# Design review: a minibinder against a MarR family regulator

The surface this binder covers is mostly one face of a helix near the target's N-terminus, where small aliphatic side chains give way to a tryptophan, a tyrosine and several aspartates. The target is a MarR family winged helix-turn-helix transcriptional regulator from Actinomycetes, and the binder is a helical protein of 94 residues.

Target sequence: MSASVSDVAKTMWDFVYAYDAAYDRAARVCGLSASQACLLKAVSDGPSTMGQLATDLLCDASNVTQLVNRLETKGLVTRRVGHLDRRSKTVHITSAGAMLHREVTEAFSFPHEALGCLTPRQQETLADLLSVISGGSDRDMTRPVQA

Starting binder: NEEEEEEIIIKILIVFFEVGEERLLKIFRKLKKNPGDEFLLRFAKRVFFRLQKIFKKLEKRKRNPEILKEFKKVLKILEKMVKKFEKMFAKANQ

Every structure and every effect on binding described here is computed, not measured. Each mutant is compared with the parent sequence, the best design up to that point. Residues belong to the binder unless marked as the target's.

## The aromatic face of the target helix

The predicted binding outcome for V19->I/F39->L is a loss. I19 keeps valine's contacts with target A9, K10 and W13. L39 still meets target D20, A21 and D24 but no longer reaches target Y17, which suggests that the missing ring is the cost.

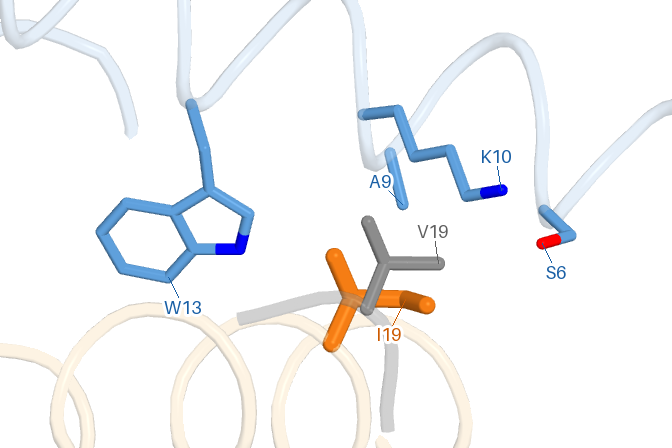
V19->I beside target A9, K10 and W13, with the old side chain gray, the new one orange and target residues blue. Only one of the repeated predictions is pictured each time, with dashes for its possible hydrogen bonds; the description keeps to bonds found in a majority of the models.

For L40->I/F43->L, the prediction is a large loss of affinity. In the parent, L40 makes no consistent contact, whereas F43 lies across target V16, Y17 and D20. The mutant cannot be placed reliably, perhaps because leucine covers that patch poorly.

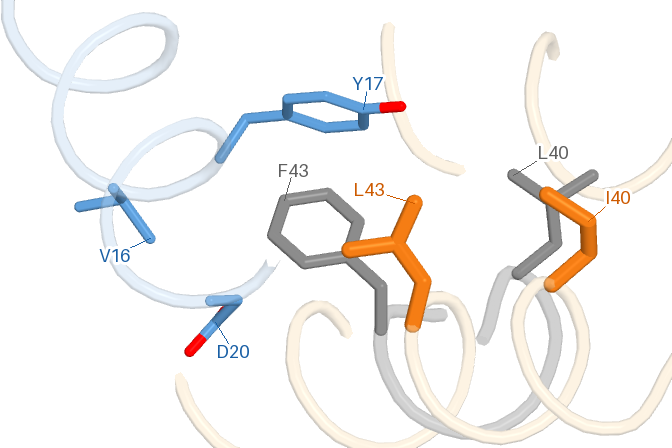
F43->L and L40->I with target V16, Y17 and D20.

V47->A/F49->V is expected to bind more tightly than the parent sequence. A47 still touches target W13, while position 49 trades target Q146 and A147, at the chain's end, for target L58. I27 gains target Y17, and R46 loses its packing against target D20 but keeps the salt bridge. Smaller side chains may let helix 2 settle differently. Both mutations carry forward.

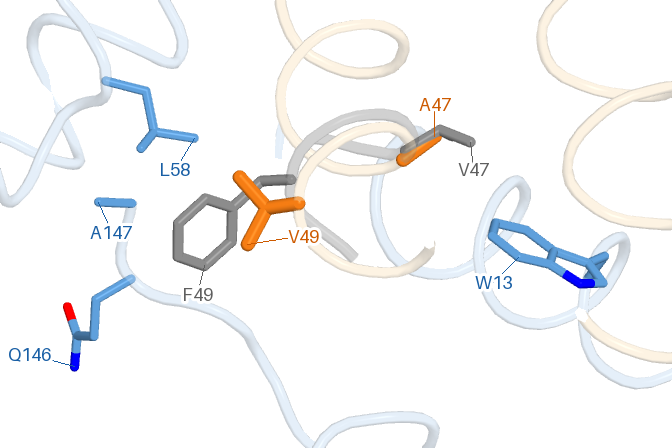
F49->V and V47->A with target W13, L58, Q146 and A147.

## The target's aspartates and their surroundings

E38->Q/L40->F/R46->E leaves the binder's modelled hold much looser, with no dependable pose. In the parent, E38 hydrogen-bonds to target S33 and S35, L40 grazes target Y17, and R46 pairs with target D20. Turning that salt bridge into a meeting of two acids is a likely contributor.

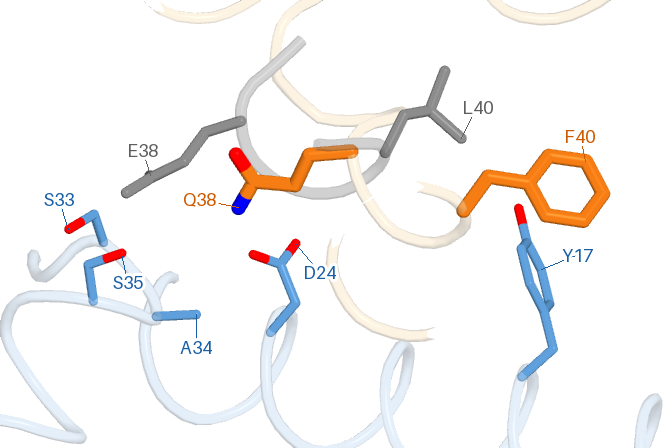
E38->Q and L40->F, overlaid on the parent's pose, with target Y17, S33 and S35.

The computed verdict on G20->F/R46->D is sharply reduced binding. An acid again replaces the arginine facing target D20, and a bulky ring replaces a glycine that skims target W13. Repulsion and crowding are both plausible, though the mutant's placement is too uncertain to show either.

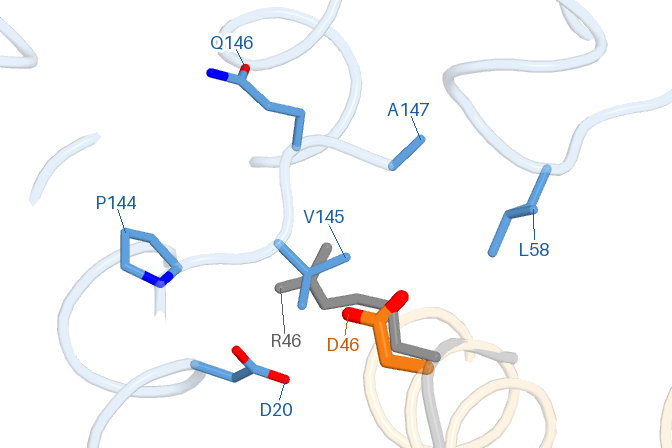
R46->D, overlaid on the parent's pose, with target D20, L58 and V145.

After I27->G/K53->S, the binder is predicted to lose much affinity, and its pose is unresolved. Glycine removes the side chain resting on target Y17 and may destabilize helix 1. K53 only brushes target D140, so it has less contact to lose.

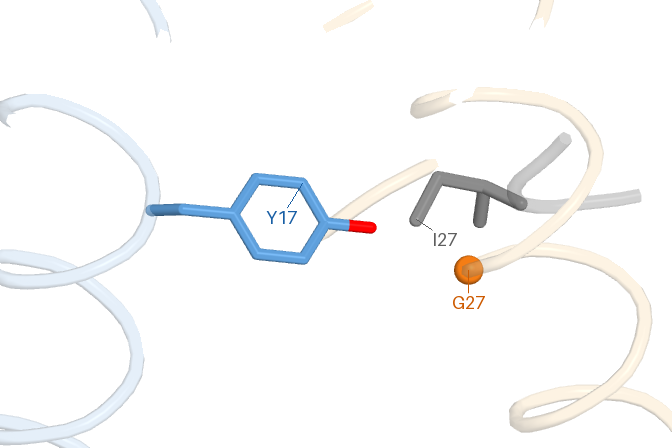
I27->G next to target Y17.

The expected binding outcome for V19->T/E38->D/F39->Q is a large loss. Polar groups replace hydrophobic ones against target W13 and Y17, and the acid reaching target S33 and S35 is shortened. No reliable pose emerges, but the cost of burying polar groups is a reasonable suspect.

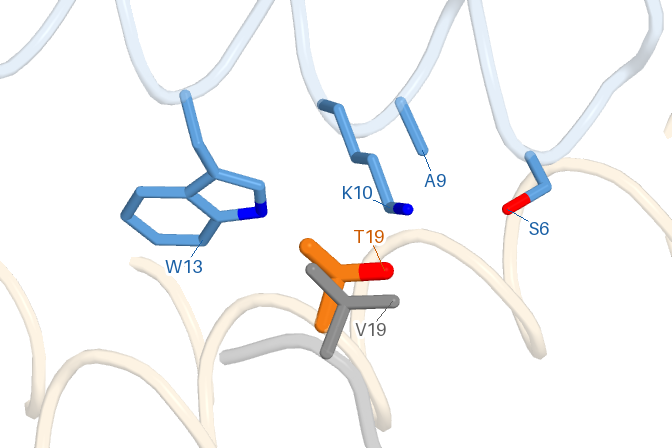
V19->T with target A9, K10 and W13.

For V19->I/R23->V/R46->F, the prediction is a steep drop in affinity. I19 again preserves valine's contacts. V23 keeps target W13 but gives up target K10 and the salt bridge to target D14, while F46 leaves target D20 for target V145. Losing two ion pairs probably explains much of the drop.

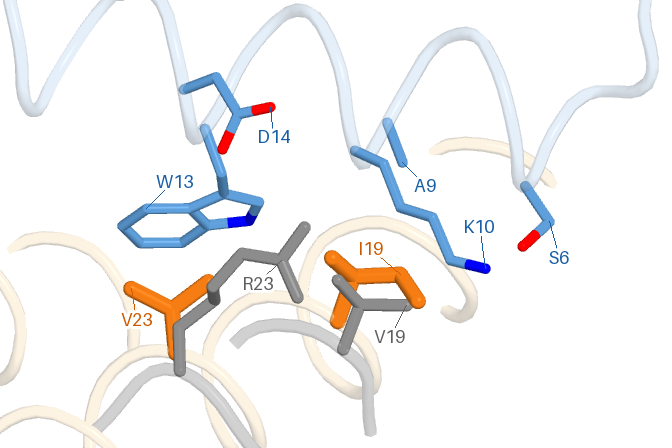
V19->I and R23->V with target K10, W13 and D14.

L40->Q/R42->K/R46->P is expected to bind far more loosely than the parent sequence, and has no trustworthy pose. Proline removes the salt bridge to target D20 and may kink helix 2. Its effect cannot be separated from those of replacing R42, which rests on target A34, and the peripheral L40.

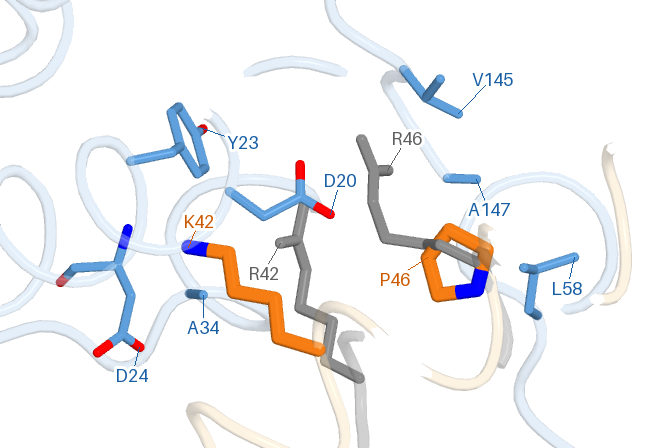
R42->K and R46->P, overlaid on the parent's pose, with target D20, Y23 and A34.

E38->D/R50->I leaves the predicted hold much weaker and the placement uncertain. In the parent, R50 lies along target W13 and V16 and pairs with target D20, and isoleucine has neither that reach nor that charge. The shorter D38 may also alter the hydrogen bonds to target S33 and S35.

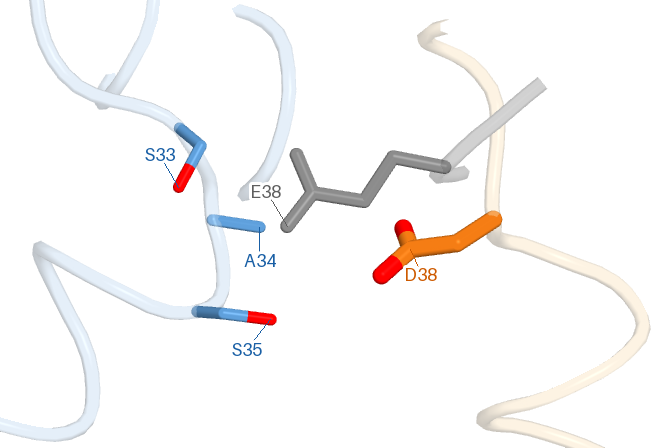
E38->D, overlaid on the parent's pose, with target S33, A34 and S35.

## The two ends of the target helix

The computed verdict on K11->E/V15->A/F16->L is improved binding. E11 meets target V5, where lysine had no stable partner. A15 keeps target V5 but drops target S6. L16 drops target V8 while retaining target A9, M12 and a backbone hydrogen bond to target W13. Elsewhere, F43 gains target W13, as R23 loses target K10 and I27 loses target Y17. A slimmer helix 1 may seat the binder better around the tryptophan. All three mutations are kept.

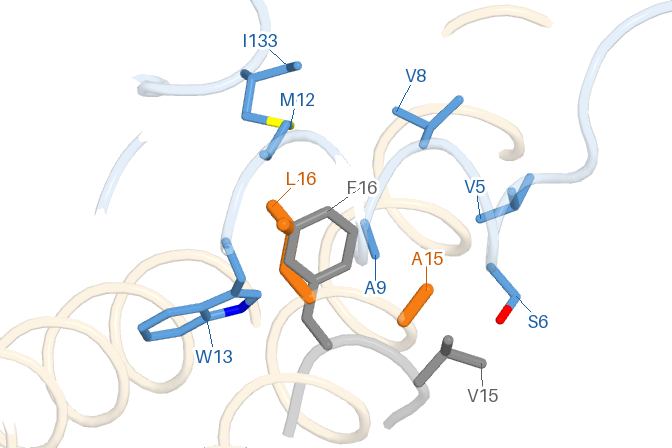
F16->L and V15->A with target V5, A9, M12 and W13.

After A15->D/F39->N, modelled affinity falls far below the parent's. D15 keeps target V5 and adds a hydrogen bond to the backbone of target S6, but N39 holds none of phenylalanine's contacts. The binder shifts, and F43 comes away from target W13, V16 and Y17. The new hydrogen bond apparently cannot repay the lost aromatic packing.

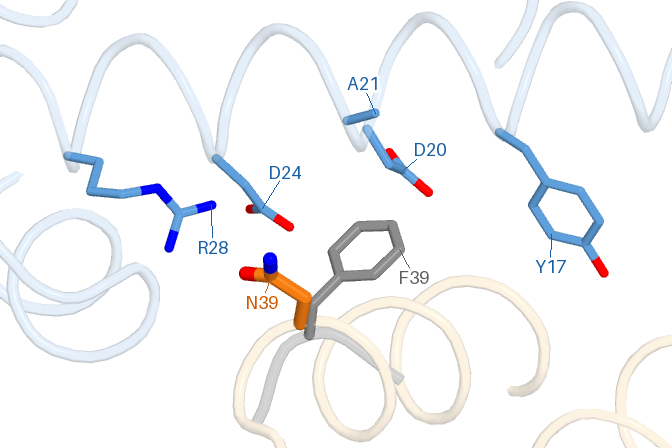
F39->N with target Y17, D20, A21 and D24.

## The central patch and its flanks

The predicted binding outcome for E5->R/E38->D/A90->V is a gain. Position 5 stays off the interface. Where E38 hydrogen-bonds only to target S35, D38 also touches target S33 and bonds to the backbone of target A34 and S35, much as a carboxylate caps a helix, despite sitting near acidic target D24.

Unlike alanine, V90 reaches target S62 and N63, with a backbone hydrogen bond to target Q66. E86 now engages target C59 and D60, although R50 loses its salt bridge to target D20. Recruiting helix 3 may drive the gain, and E38->D, also present in two poorer mutants, cannot be credited alone. All three mutations carry forward.

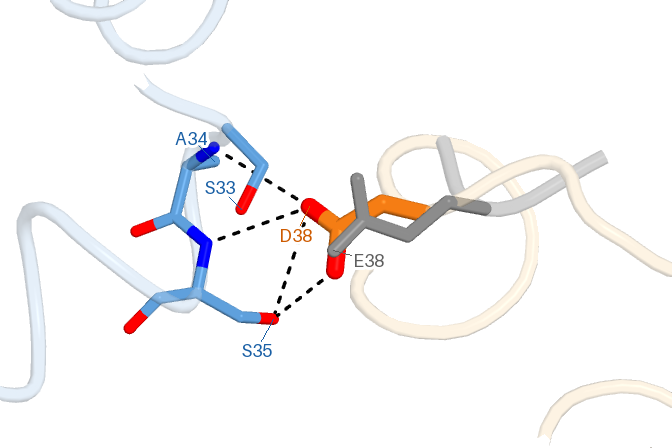
E38->D with target S33, A34 and S35.

For R46->E/R50->K/K57->L, the prediction is a large loss of affinity. K50 preserves the contacts with target W13 and V16, and L57 removes a positive charge near target R139. However, E46 abandons target D20, and V90 loses target S62 and Q66. The broken salt bridge is again the likeliest cause.

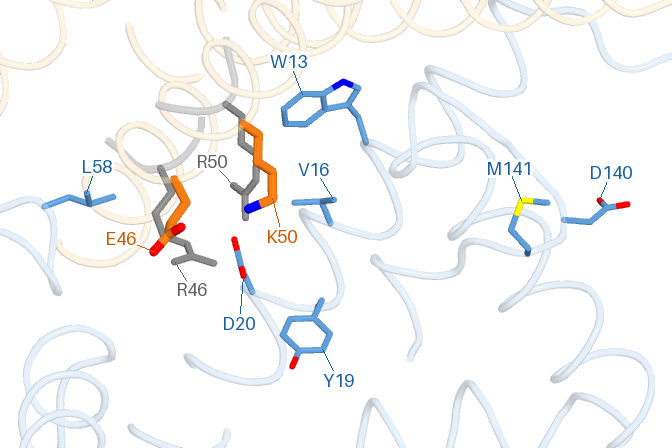
R50->K and R46->E with target W13, V16, D20 and L58.

L16->W/D38->Y/V90->F is expected to bind much more loosely than the parent sequence. W16 exchanges packing on target A9 for target W13, Y38 forfeits aspartate's hydrogen bonds, and F90 retains only target N63. R42 moves from target Y23 and A34 to target C38. One or more of these sites seems too confined for a ring.

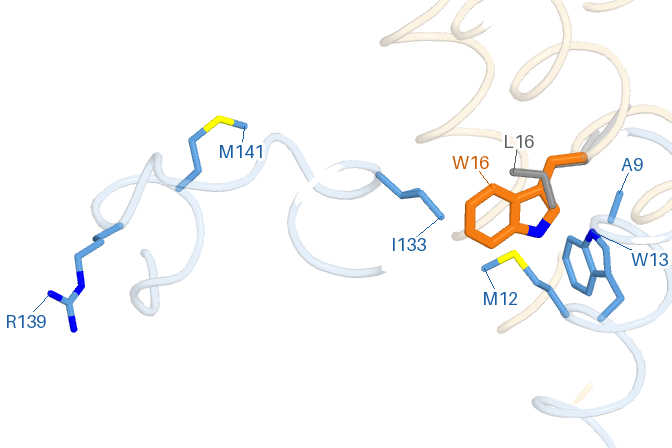
L16->W with target A9, M12 and W13.

L16->E/K45->W/E86->M leaves the modelled hold looser. E16 keeps its backbone hydrogen bond but loses nonpolar target A9 and M12. W45 still touches target L58 without bonding to its backbone, and M86 loses the hydrogen bonds to target D60 and N63. Each swap appears to mismatch the polarity of its site.

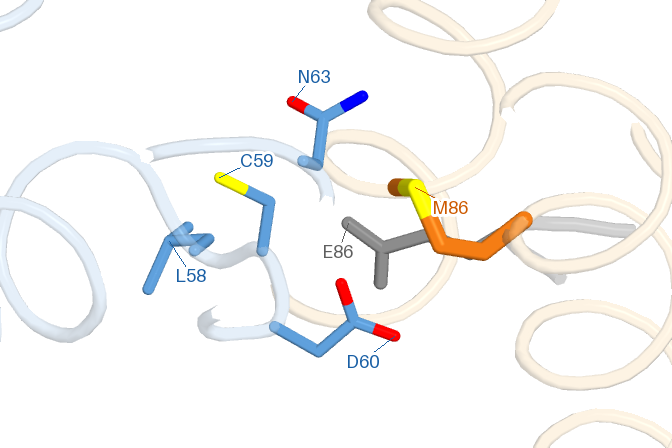
E86->M with target C59, D60 and N63.

The computed verdict on L41->M/R42->I is reduced binding. M41 loses only a glancing contact with target N63. I42 keeps target A34 but trades target Y23 for target S35, while R46 and L51 lose their packing on target D20 and W13, respectively. Arginine's length may help keep helix 2 seated.

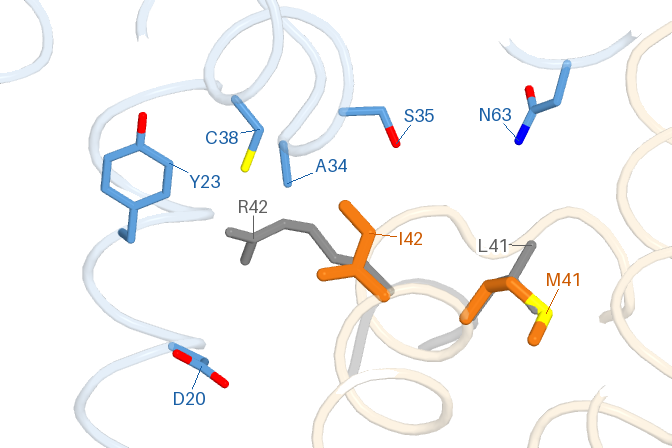
R42->I and L41->M with target Y23, A34, S35 and N63.

## The whole interface

The best design combines E5->R/K11->E/V15->A/F16->L/E38->D/V47->A/F49->V/A90->V. It is predicted to bind far better than the starting binder, and its interface is modelled with confidence.

Final binder: NEEEREEIIIEILIALFEVGEERLLKIFRKLKKNPGDDFLLRFAKRAFVRLQKIFKKLEKRKRNPEILKEFKKVLKILEKMVKKFEKMFVKANQ

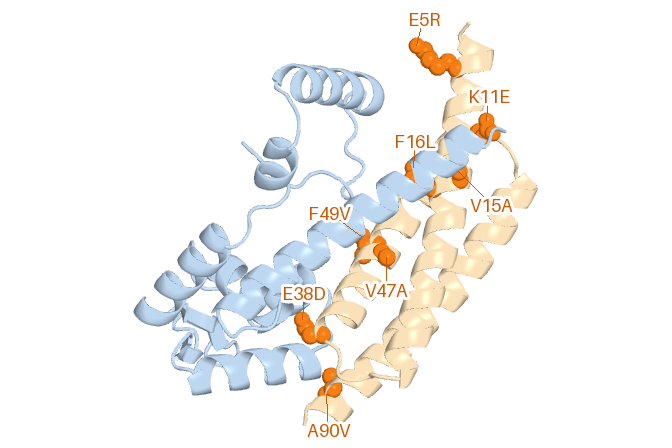
The final complex, with the target pale blue, the binder pale orange and side chains that differ from the start as orange spheres.

The predictions favor a hydrophobic center around target W13 and Y17, with phenylalanines at 39 and 43 and aliphatic side chains at 16, 19 and 51. Arginines border it: R46 pairs with target D20, R23 pairs with target D14, and R42 and R50 lie against target Y23 and W13. Compact residues suit 15, 47 and 49. On the flank, the favored arrangement has D38 bonding to target A34 and S35, K45 bonding to target L58, and E86 with V90 bringing helix 3 onto the target.

Because every mutant combines mutations, these preferences are inferences. The most consistent warning concerns R46, since every mutant replacing it suffers a large predicted loss. The predictions also argue against smaller or polar residues at 39, leucine at 43, an acid at 16, and loading 16, 38 and 90 with large rings together.